Side-chain edits to a minibinder against a Marinobacter chalcone isomerase domain-containing protein

An exposed edge of a β-sheet poses a double chemical problem: its backbone offers hydrogen bonds to an incoming strand, while the adjoining face mixes nonpolar side chains that favor burial with polar ones that need partners or water. Here a 74-residue minibinder meets such a site on a chalcone isomerase domain-containing protein from Marinobacter. All structures and outcomes below are computed, and none has been measured.

Target sequence: MEGFRALAYALLVSLPSLGYSGTLVVSQDLALEYPEPELISHSSNMLILKYDDWVLSHQVVDGESMYSQVDLTGVTVEFIQSIFIPEKRSVLPNWLQVLAEERGREFGLPEGEVTSQKVGQFELLGTYSKQHRSGYLYVFDRAAIHHIVIQGTEERYQEVINHIRELTS

Starting binder sequence: SIRKSLDSKQLVLLSIDILEDEEDLEITSMDQDYAYSDDDGSSGYYVVETKDGDKYKFYIDYDDDDYSYDLEEI

Predicted starting complex, target first:
Amino acid sequence: MEGFRALAYALLVSLPSLGYSGTLVVSQDLALEYPEPELISHSSNMLILKYDDWVLSHQVVDGESMYSQVDLTGVTVEFIQSIFIPEKRSVLPNWLQVLAEERGREFGLPEGEVTSQKVGQFELLGTYSKQHRSGYLYVFDRAAIHHIVIQGTEERYQEVINHIRELTS
Amino acid sequence: SIRKSLDSKQLVLLSIDILEDEEDLEITSMDQDYAYSDDDGSSGYYVVETKDGDKYKFYIDYDDDDYSYDLEEI
Repeated sequence: MEGFRALAYALLVSLPSLGYSGTLVVSQDLALEYPEPELISHSSNMLILKYDDWVLSHQVVDGESMYSQVDLTGVTVEFIQSIFIPEKRSVLPNWLQVLAEERGREFGLPEGEVTSQKVGQFELLGTYSKQHRSGYLYVFDRAAIHHIVIQGTEERYQEVINHIRELTS
Repeated sequence: SIRKSLDSKQLVLLSIDILEDEEDLEITSMDQDYAYSDDDGSSGYYVVETKDGDKYKFYIDYDDDDYSYDLEEI
């Protein structure tokens, strides 16, 4: 990396596969295995993979810029957890509880089922919204919070979760 | 519904649709050089590559469900 702090993405593809054939390295600690996309778009801190009938995107969360005019630095993990976990929400200041409830509704909560599991040693939280036909994921690794959005079916959402893995050193 | 502005992901997806539908290009890569969005509108500059390997500079300006764009082969 020649002086840039942008996310480094490594793409490996297999031409004949109907299954997952590439590896996206989202950090030093995490990888996502995915099928070959039809289009790749890269911006400052967001990667977009477009397929014929679904879209996968990834970005690193920045607590300073998650919301216009709200700085969540220092409480970003707690805030994101509170979107999915009501018990963690109730201990936040009231204005953060309102914000967490609003974000949860944008993800289809409380109607959607909360996904809560581990990827290696790292927490994964998410939900799928049938109304928005989208899955919303957060993975908390050692150095960063990853926000992954799946615009597609619930089956695609589950497949993405099953292909996130910890990188061992 | 009418949107005054788009976030950066929405702008990329709209831009892909425009390039495919209006310019009849099959896009495989779309790299953002710059994008800006506020309550009044959105704009972006992209380097675009087609399946045949042709490259373009693409500019788009979006406001209230209306857009204009410029495309220049490089």

The binder's first strand pairs with the target backbone, Thr28 with target Ile40, Met30 with Ile40 and His42, and Gln32 with His42. From the binder's first helix, Lys9 lies along target Met46, Ile48 and Ser57 and hydrogen-bonds to Ser57 and Gln151. Further along, Val12 meets target Ile48, Leu13 meets Val55, and Ile16 meets Leu39 and Lys50. Each variant is compared with the parent sequence, meaning the best design up to that point.

With isoleucine in place of Val12 and glutamate in place of Asp31, the modelled interaction gets weaker. Ile12 still rests on target Ile48, and Glu31 lies against target His42, which the shorter aspartate only grazes. The contacts do not explain the loss, and the parent sequence stays.

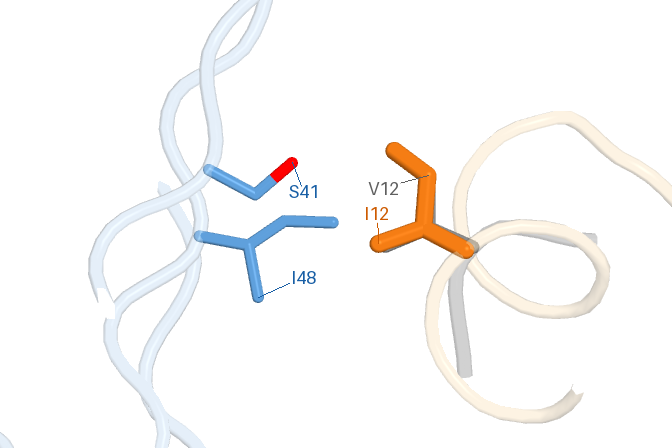
Isoleucine in place of Val12 near target Ser41 and Ile48, with the old side chain gray, the new one orange and target residues blue. Dashes in these pictures mark polar contacts in a single prediction; the text goes by what most predictions agree on, which may be fewer bonds.

Arginine in place of Leu13, together with tyrosine in place of Ile16, is predicted to diminish binding. The binder shifts to a different pose, in which neither new residue holds a steady contact. The old aliphatic side chains cover target Val55, Leu39 and Lys50, a surface that may be ill suited to a charged group and a broad ring. Neither edit is kept.

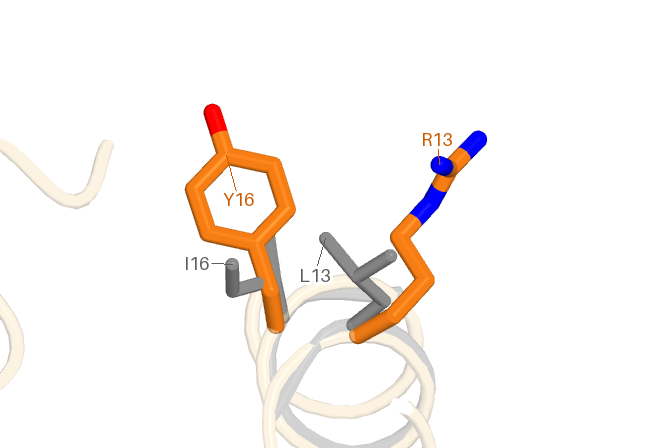
Arginine in place of Leu13 and tyrosine in place of Ile16, with the old binder laid onto the new pose and no target residue close enough to draw.

Methionine in place of both Ile16 and Thr28 sends computed binding sharply down. The binder can no longer be placed reliably, so the fate of the contacts with target Leu39, Lys50 and Ile40 is unknown. Both edits exchange a β-branched side chain for a flexible one, which might loosen the fit. The variant is dropped.

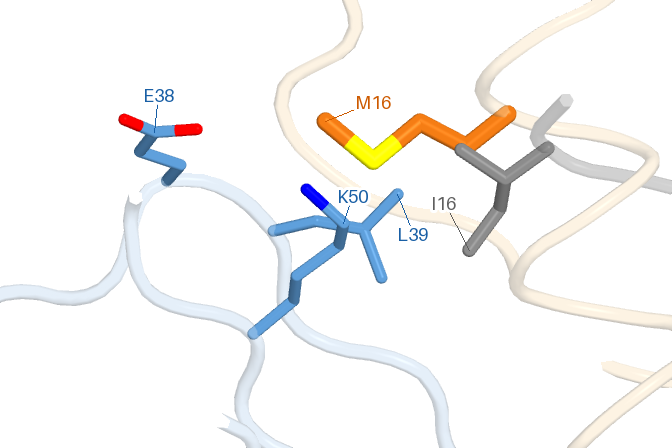
Methionine in place of Ile16, with target Glu38, Leu39 and Lys50.

A variant with tyrosine in place of Leu13, alanine in place of Asp31 and arginine in place of Gln32 is expected to reduce affinity. Tyr13 extends to target Ile48 and hydrogen-bonds to Gln151, Ala31 touches target His42, and Arg32 adds hydrogen bonds to target Ser43 and Asn45. However, binder Lys9 loses its own bond to Gln151 and its packing against Ser57. The tyrosine may simply displace an existing partner, and the parent sequence is retained.

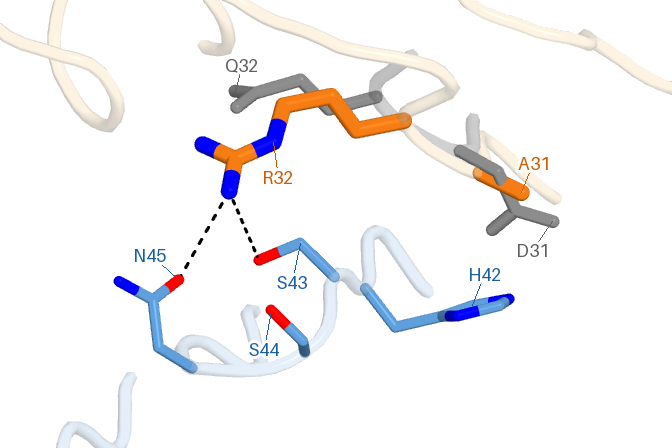
Arginine in place of Gln32 and alanine in place of Asp31, with target His42, Ser43 and Asn45.

The modelled interaction gets much weaker with leucine in place of both Val12 and Ile16 and histidine in place of Ser29. No dependable pose emerges. The helix edits preserve hydrophobicity but alter shape over target Ile48 and Leu39, while the histidine adds bulk near target Ile40. The responsible edit cannot be identified, and none is kept.

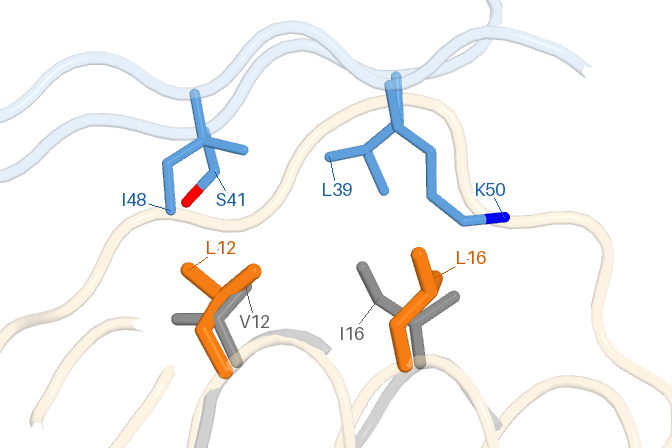
Leucine in place of Val12 and Ile16, with target Leu39, Ser41, Ile48 and Lys50.

Methionine in place of Ile16, now with phenylalanine in place of Gln32, is predicted to diminish binding greatly. The binder's position is again uncertain. The recurring methionine draws suspicion, although a large ring may also fit poorly where glutamine lies against target Ser43. Both edits are set aside.

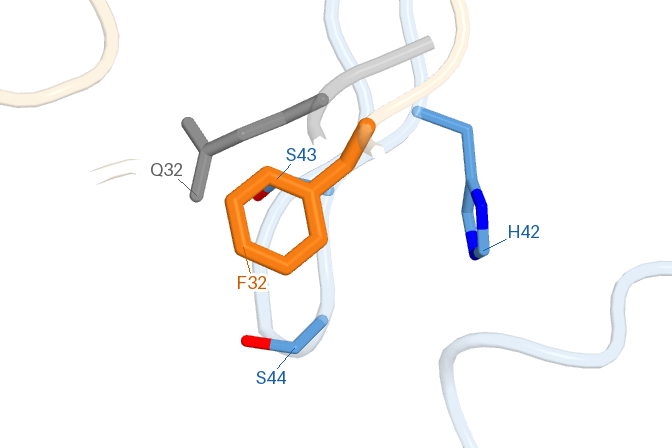
Phenylalanine in place of Gln32, with target His42, Ser43 and Ser44.

Glutamine in place of Thr28 and phenylalanine in place of Ser29 leave computed binding about level. Gln28 keeps the backbone pairing with target Ile40, and Phe29 covers that residue, which serine hardly reaches. Binder Met30 trades its hydrogen bond to target Ser41 for packing. The added nonpolar contact brings no net predicted gain, so the parent sequence stands.

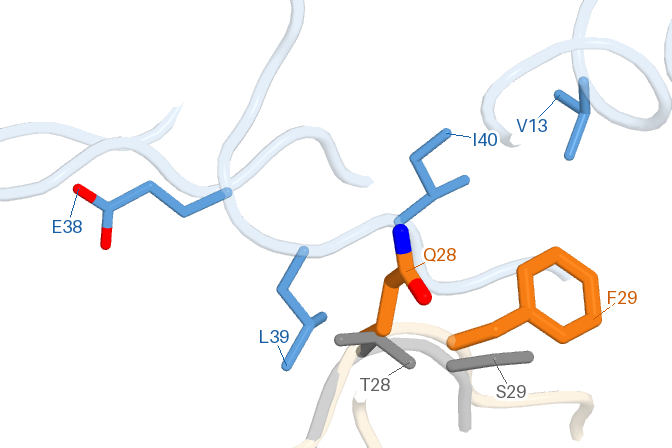
Glutamine in place of Thr28 and phenylalanine in place of Ser29, with target Glu38, Leu39 and Ile40.

Glutamate in place of Ser8 and aspartate in place of Ser29 are predicted to boost binding. Both serines make only glancing contact, whereas Glu8 hydrogen-bonds to target Ser43 and Asp29 to target His42. Binder Met30 again exchanges its bond to target Ser41 for packing. Carboxylates are good acceptors for hydroxyl and imidazole donors, which plausibly explains the gain, though the edits cannot be credited separately. Both enter the parent sequence.

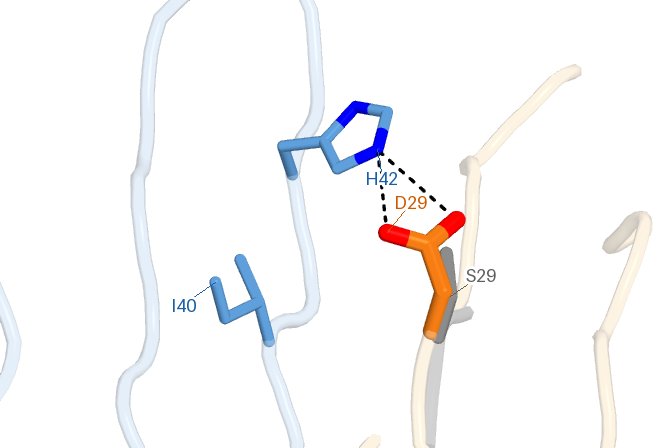
Aspartate in place of Ser29, with target Ile40 and His42.

Computed binding goes down with aspartate in place of Lys9 and methionine in place of Leu13. Met13 adds contact with target Lys50, and binder Glu8 with target Met46. Asp9, however, only brushes target Met46 and Ile48 and forfeits the hydrogen bonds to Ser57 and Gln151. It probably lacks the reach of lysine, and it has no side-chain donor. The variant is discarded.

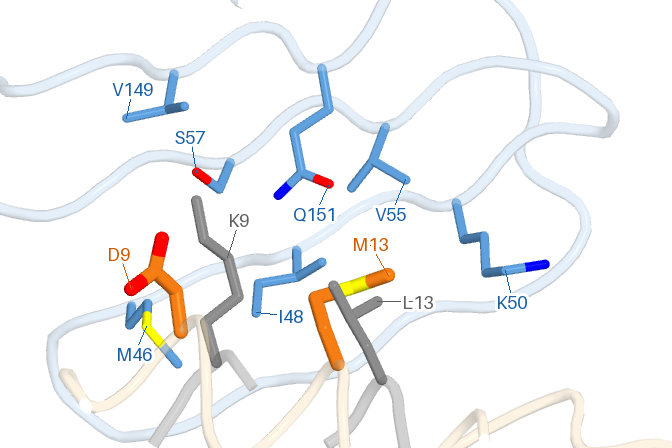
Aspartate in place of Lys9 and methionine in place of Leu13, with target Met46, Ile48, Lys50, Val55, Ser57 and Gln151.

Histidine in place of Lys9, combined with lysine in place of Asp29, is expected to reduce affinity severely. The resulting pose is too uncertain to read. Histidine may be too short to bridge target Met46 and Gln151, and lysine removes the acceptor facing target His42. The parent sequence is unchanged.

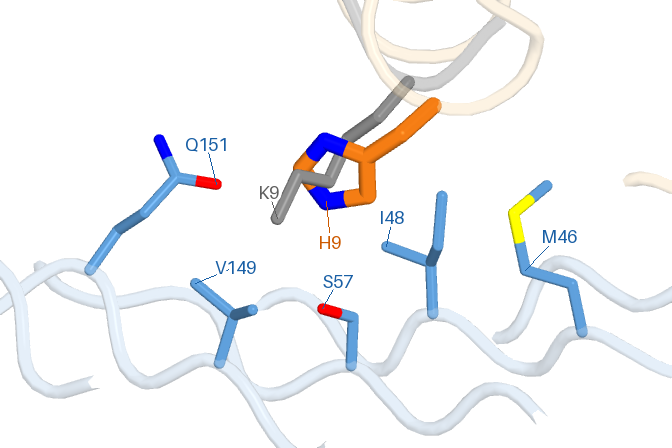
Histidine in place of Lys9, with target Met46, Ile48, Ser57, Val149 and Gln151.

With leucine in place of Ile16, phenylalanine in place of Thr28 and glutamate in place of Gln32, computed binding falls steeply. Yet Leu16 still meets target Leu39 and Lys50, Phe28 pairs with target Ile40, and Glu32 retains target His42 and Ser43. These unchanged contacts offer no explanation, and the edits are not carried forward.

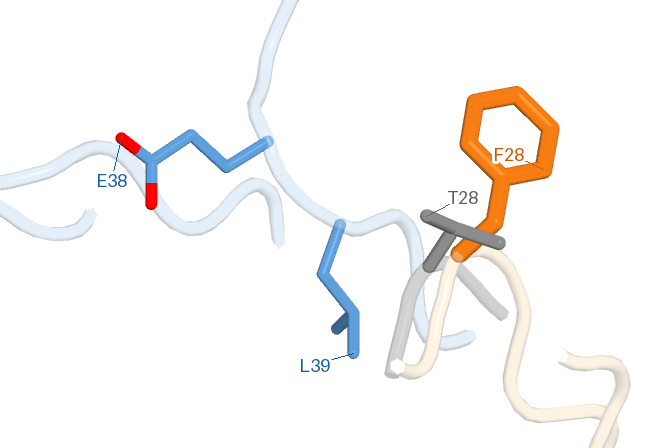
Phenylalanine in place of Thr28, with target Glu38 and Leu39.

Isoleucine in place of Val12, glutamine in place of Ile16 and methionine in place of Gln32 make the modelled interaction far weaker. No trustworthy arrangement is found. An amide may be a poor substitute for the hydrocarbon covering target Leu39, but the other edits could also contribute. All are dropped.

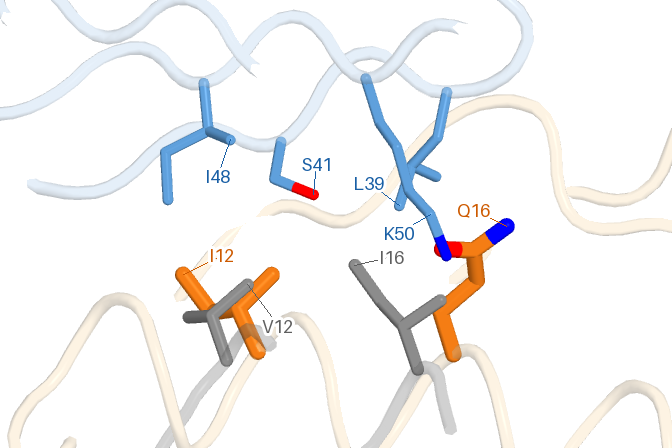
Glutamine in place of Ile16 and isoleucine in place of Val12, with target Leu39, Ser41, Ile48 and Lys50.

For arginine in place of Glu8 and isoleucine in place of Thr28, a large reduction in affinity is expected. Ile28 preserves the backbone pairing with target Ile40, but Arg8 loses the hydrogen bond to target Ser43 and merely skims Asn45. Replacing an acceptor with a cationic donor is the likelier cause. The parent sequence remains.

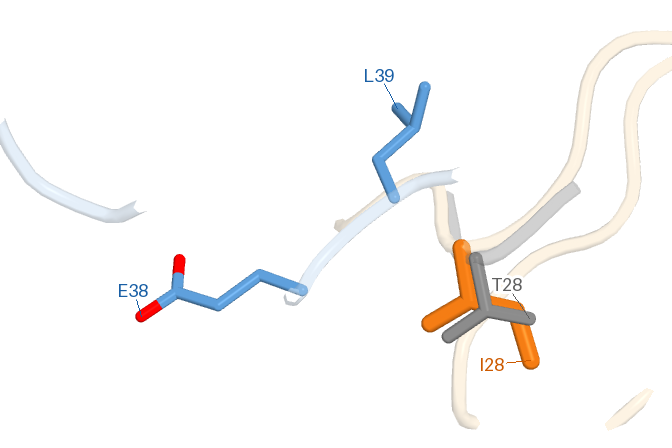
Isoleucine in place of Thr28, with target Glu38 and Leu39.

Arginine in place of Glu8, this time with tyrosine in place of Gln32, is predicted to diminish binding drastically. The binder has no well-defined placement. Both original residues touch target Ser43, so the loss is consistent with that spot preferring a carboxylate, disfavoring an aromatic ring, or both. Neither edit is adopted.

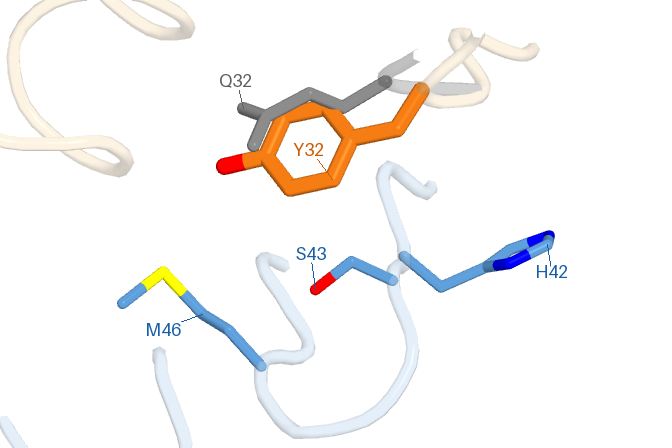
Tyrosine in place of Gln32, with target His42, Ser43 and Met46.

With valine in place of Thr28, glutamate in place of Asp31 and threonine in place of Gln32, the modelled interaction gets stronger. The partners stay the same: target Ile40 for Val28, His42 for Glu31, and His42 and Ser43 for Thr32. Small β-branched residues favor extended backbones and may steady the paired strand, though the contacts do not show this. Glu31 also appears in the first variant, so its own effect is unclear. All three edits join the parent sequence.

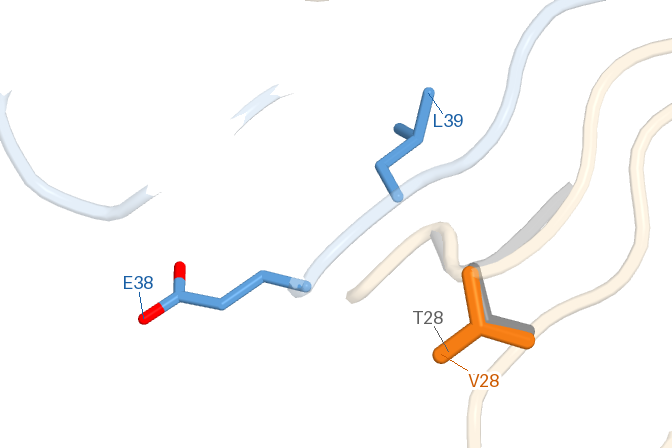
Valine in place of Thr28, with target Glu38 and Leu39.

Arginine in place of Lys9 and alanine in place of Val12 are expected to enhance affinity. Arg9 keeps target Met46 and the hydrogen bond to Gln151, rests against Ser57 instead of bonding to it, and leaves Ile48 while reaching Val149. Ala12 has only slight contact with the target. Binder Leu13 now covers target Ile48, binder Glu8 meets Met46, and binder Glu20 forms a salt bridge with Lys50. The smaller alanine may let the helix settle as the longer arginine reaches further. Both edits are kept.

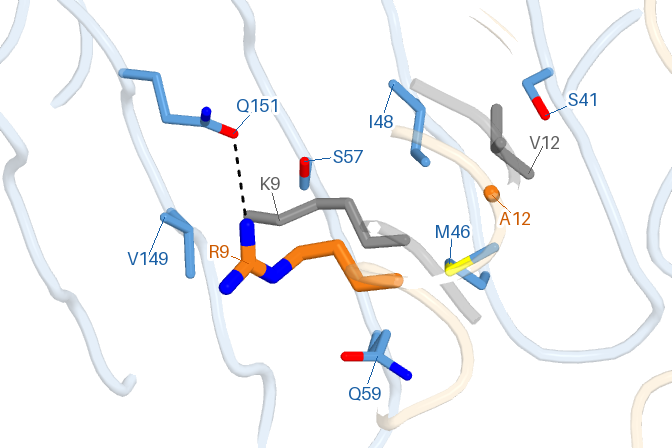
Arginine in place of Lys9 and alanine in place of Val12, with target Met46, Ile48, Ser57, Val149 and Gln151.

This last variant is the best overall, with a confidently modelled interface and predicted binding far stronger than at the start.

Final binder sequence: SIRKSLDERQLALLSIDILEDEEDLEIVDMETDYAYSDDDGSSGYYVVETKDGDKYKFYIDYDDDDYSYDLEEI

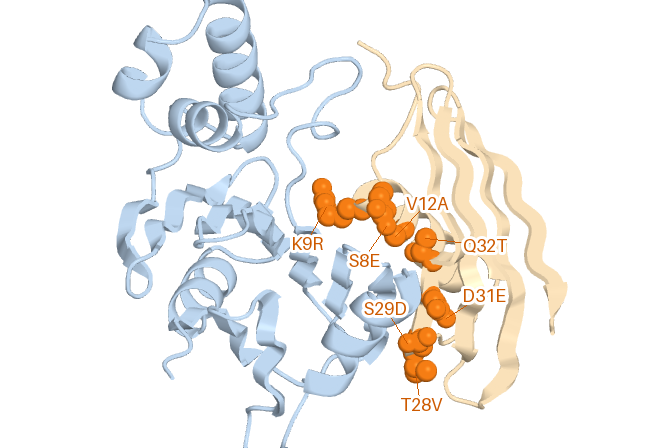
The final complex, with the target pale blue, the binder pale orange and side chains that differ from the start as orange spheres.

The predictions favor a binder strand paired with target Ile40 and His42 through positions 28, 30 and 32, with compact valine and threonine at the ends. They favor carboxylates at binder positions 8, 29 and 20, facing target Ser43, His42 and Lys50, respectively. Position 9 appears to need a long cationic donor that crosses target Met46 and reaches Gln151, while position 12 does well with a small side chain. Aliphatic Leu13 and Ile16 cover target Ile48, Leu39 and Lys50. From the binder's loops, Ile27 also touches target Leu39, and Asp39 hydrogen-bonds to target Ser68 and Gln69.

The predictions disfavor arginine at position 8, shorter side chains at 9, enlargement at 12, aromatic rings at 32, and every replacement tried for Leu13 or Ile16. Because all edits come in combination, these preferences are inferences about individual positions.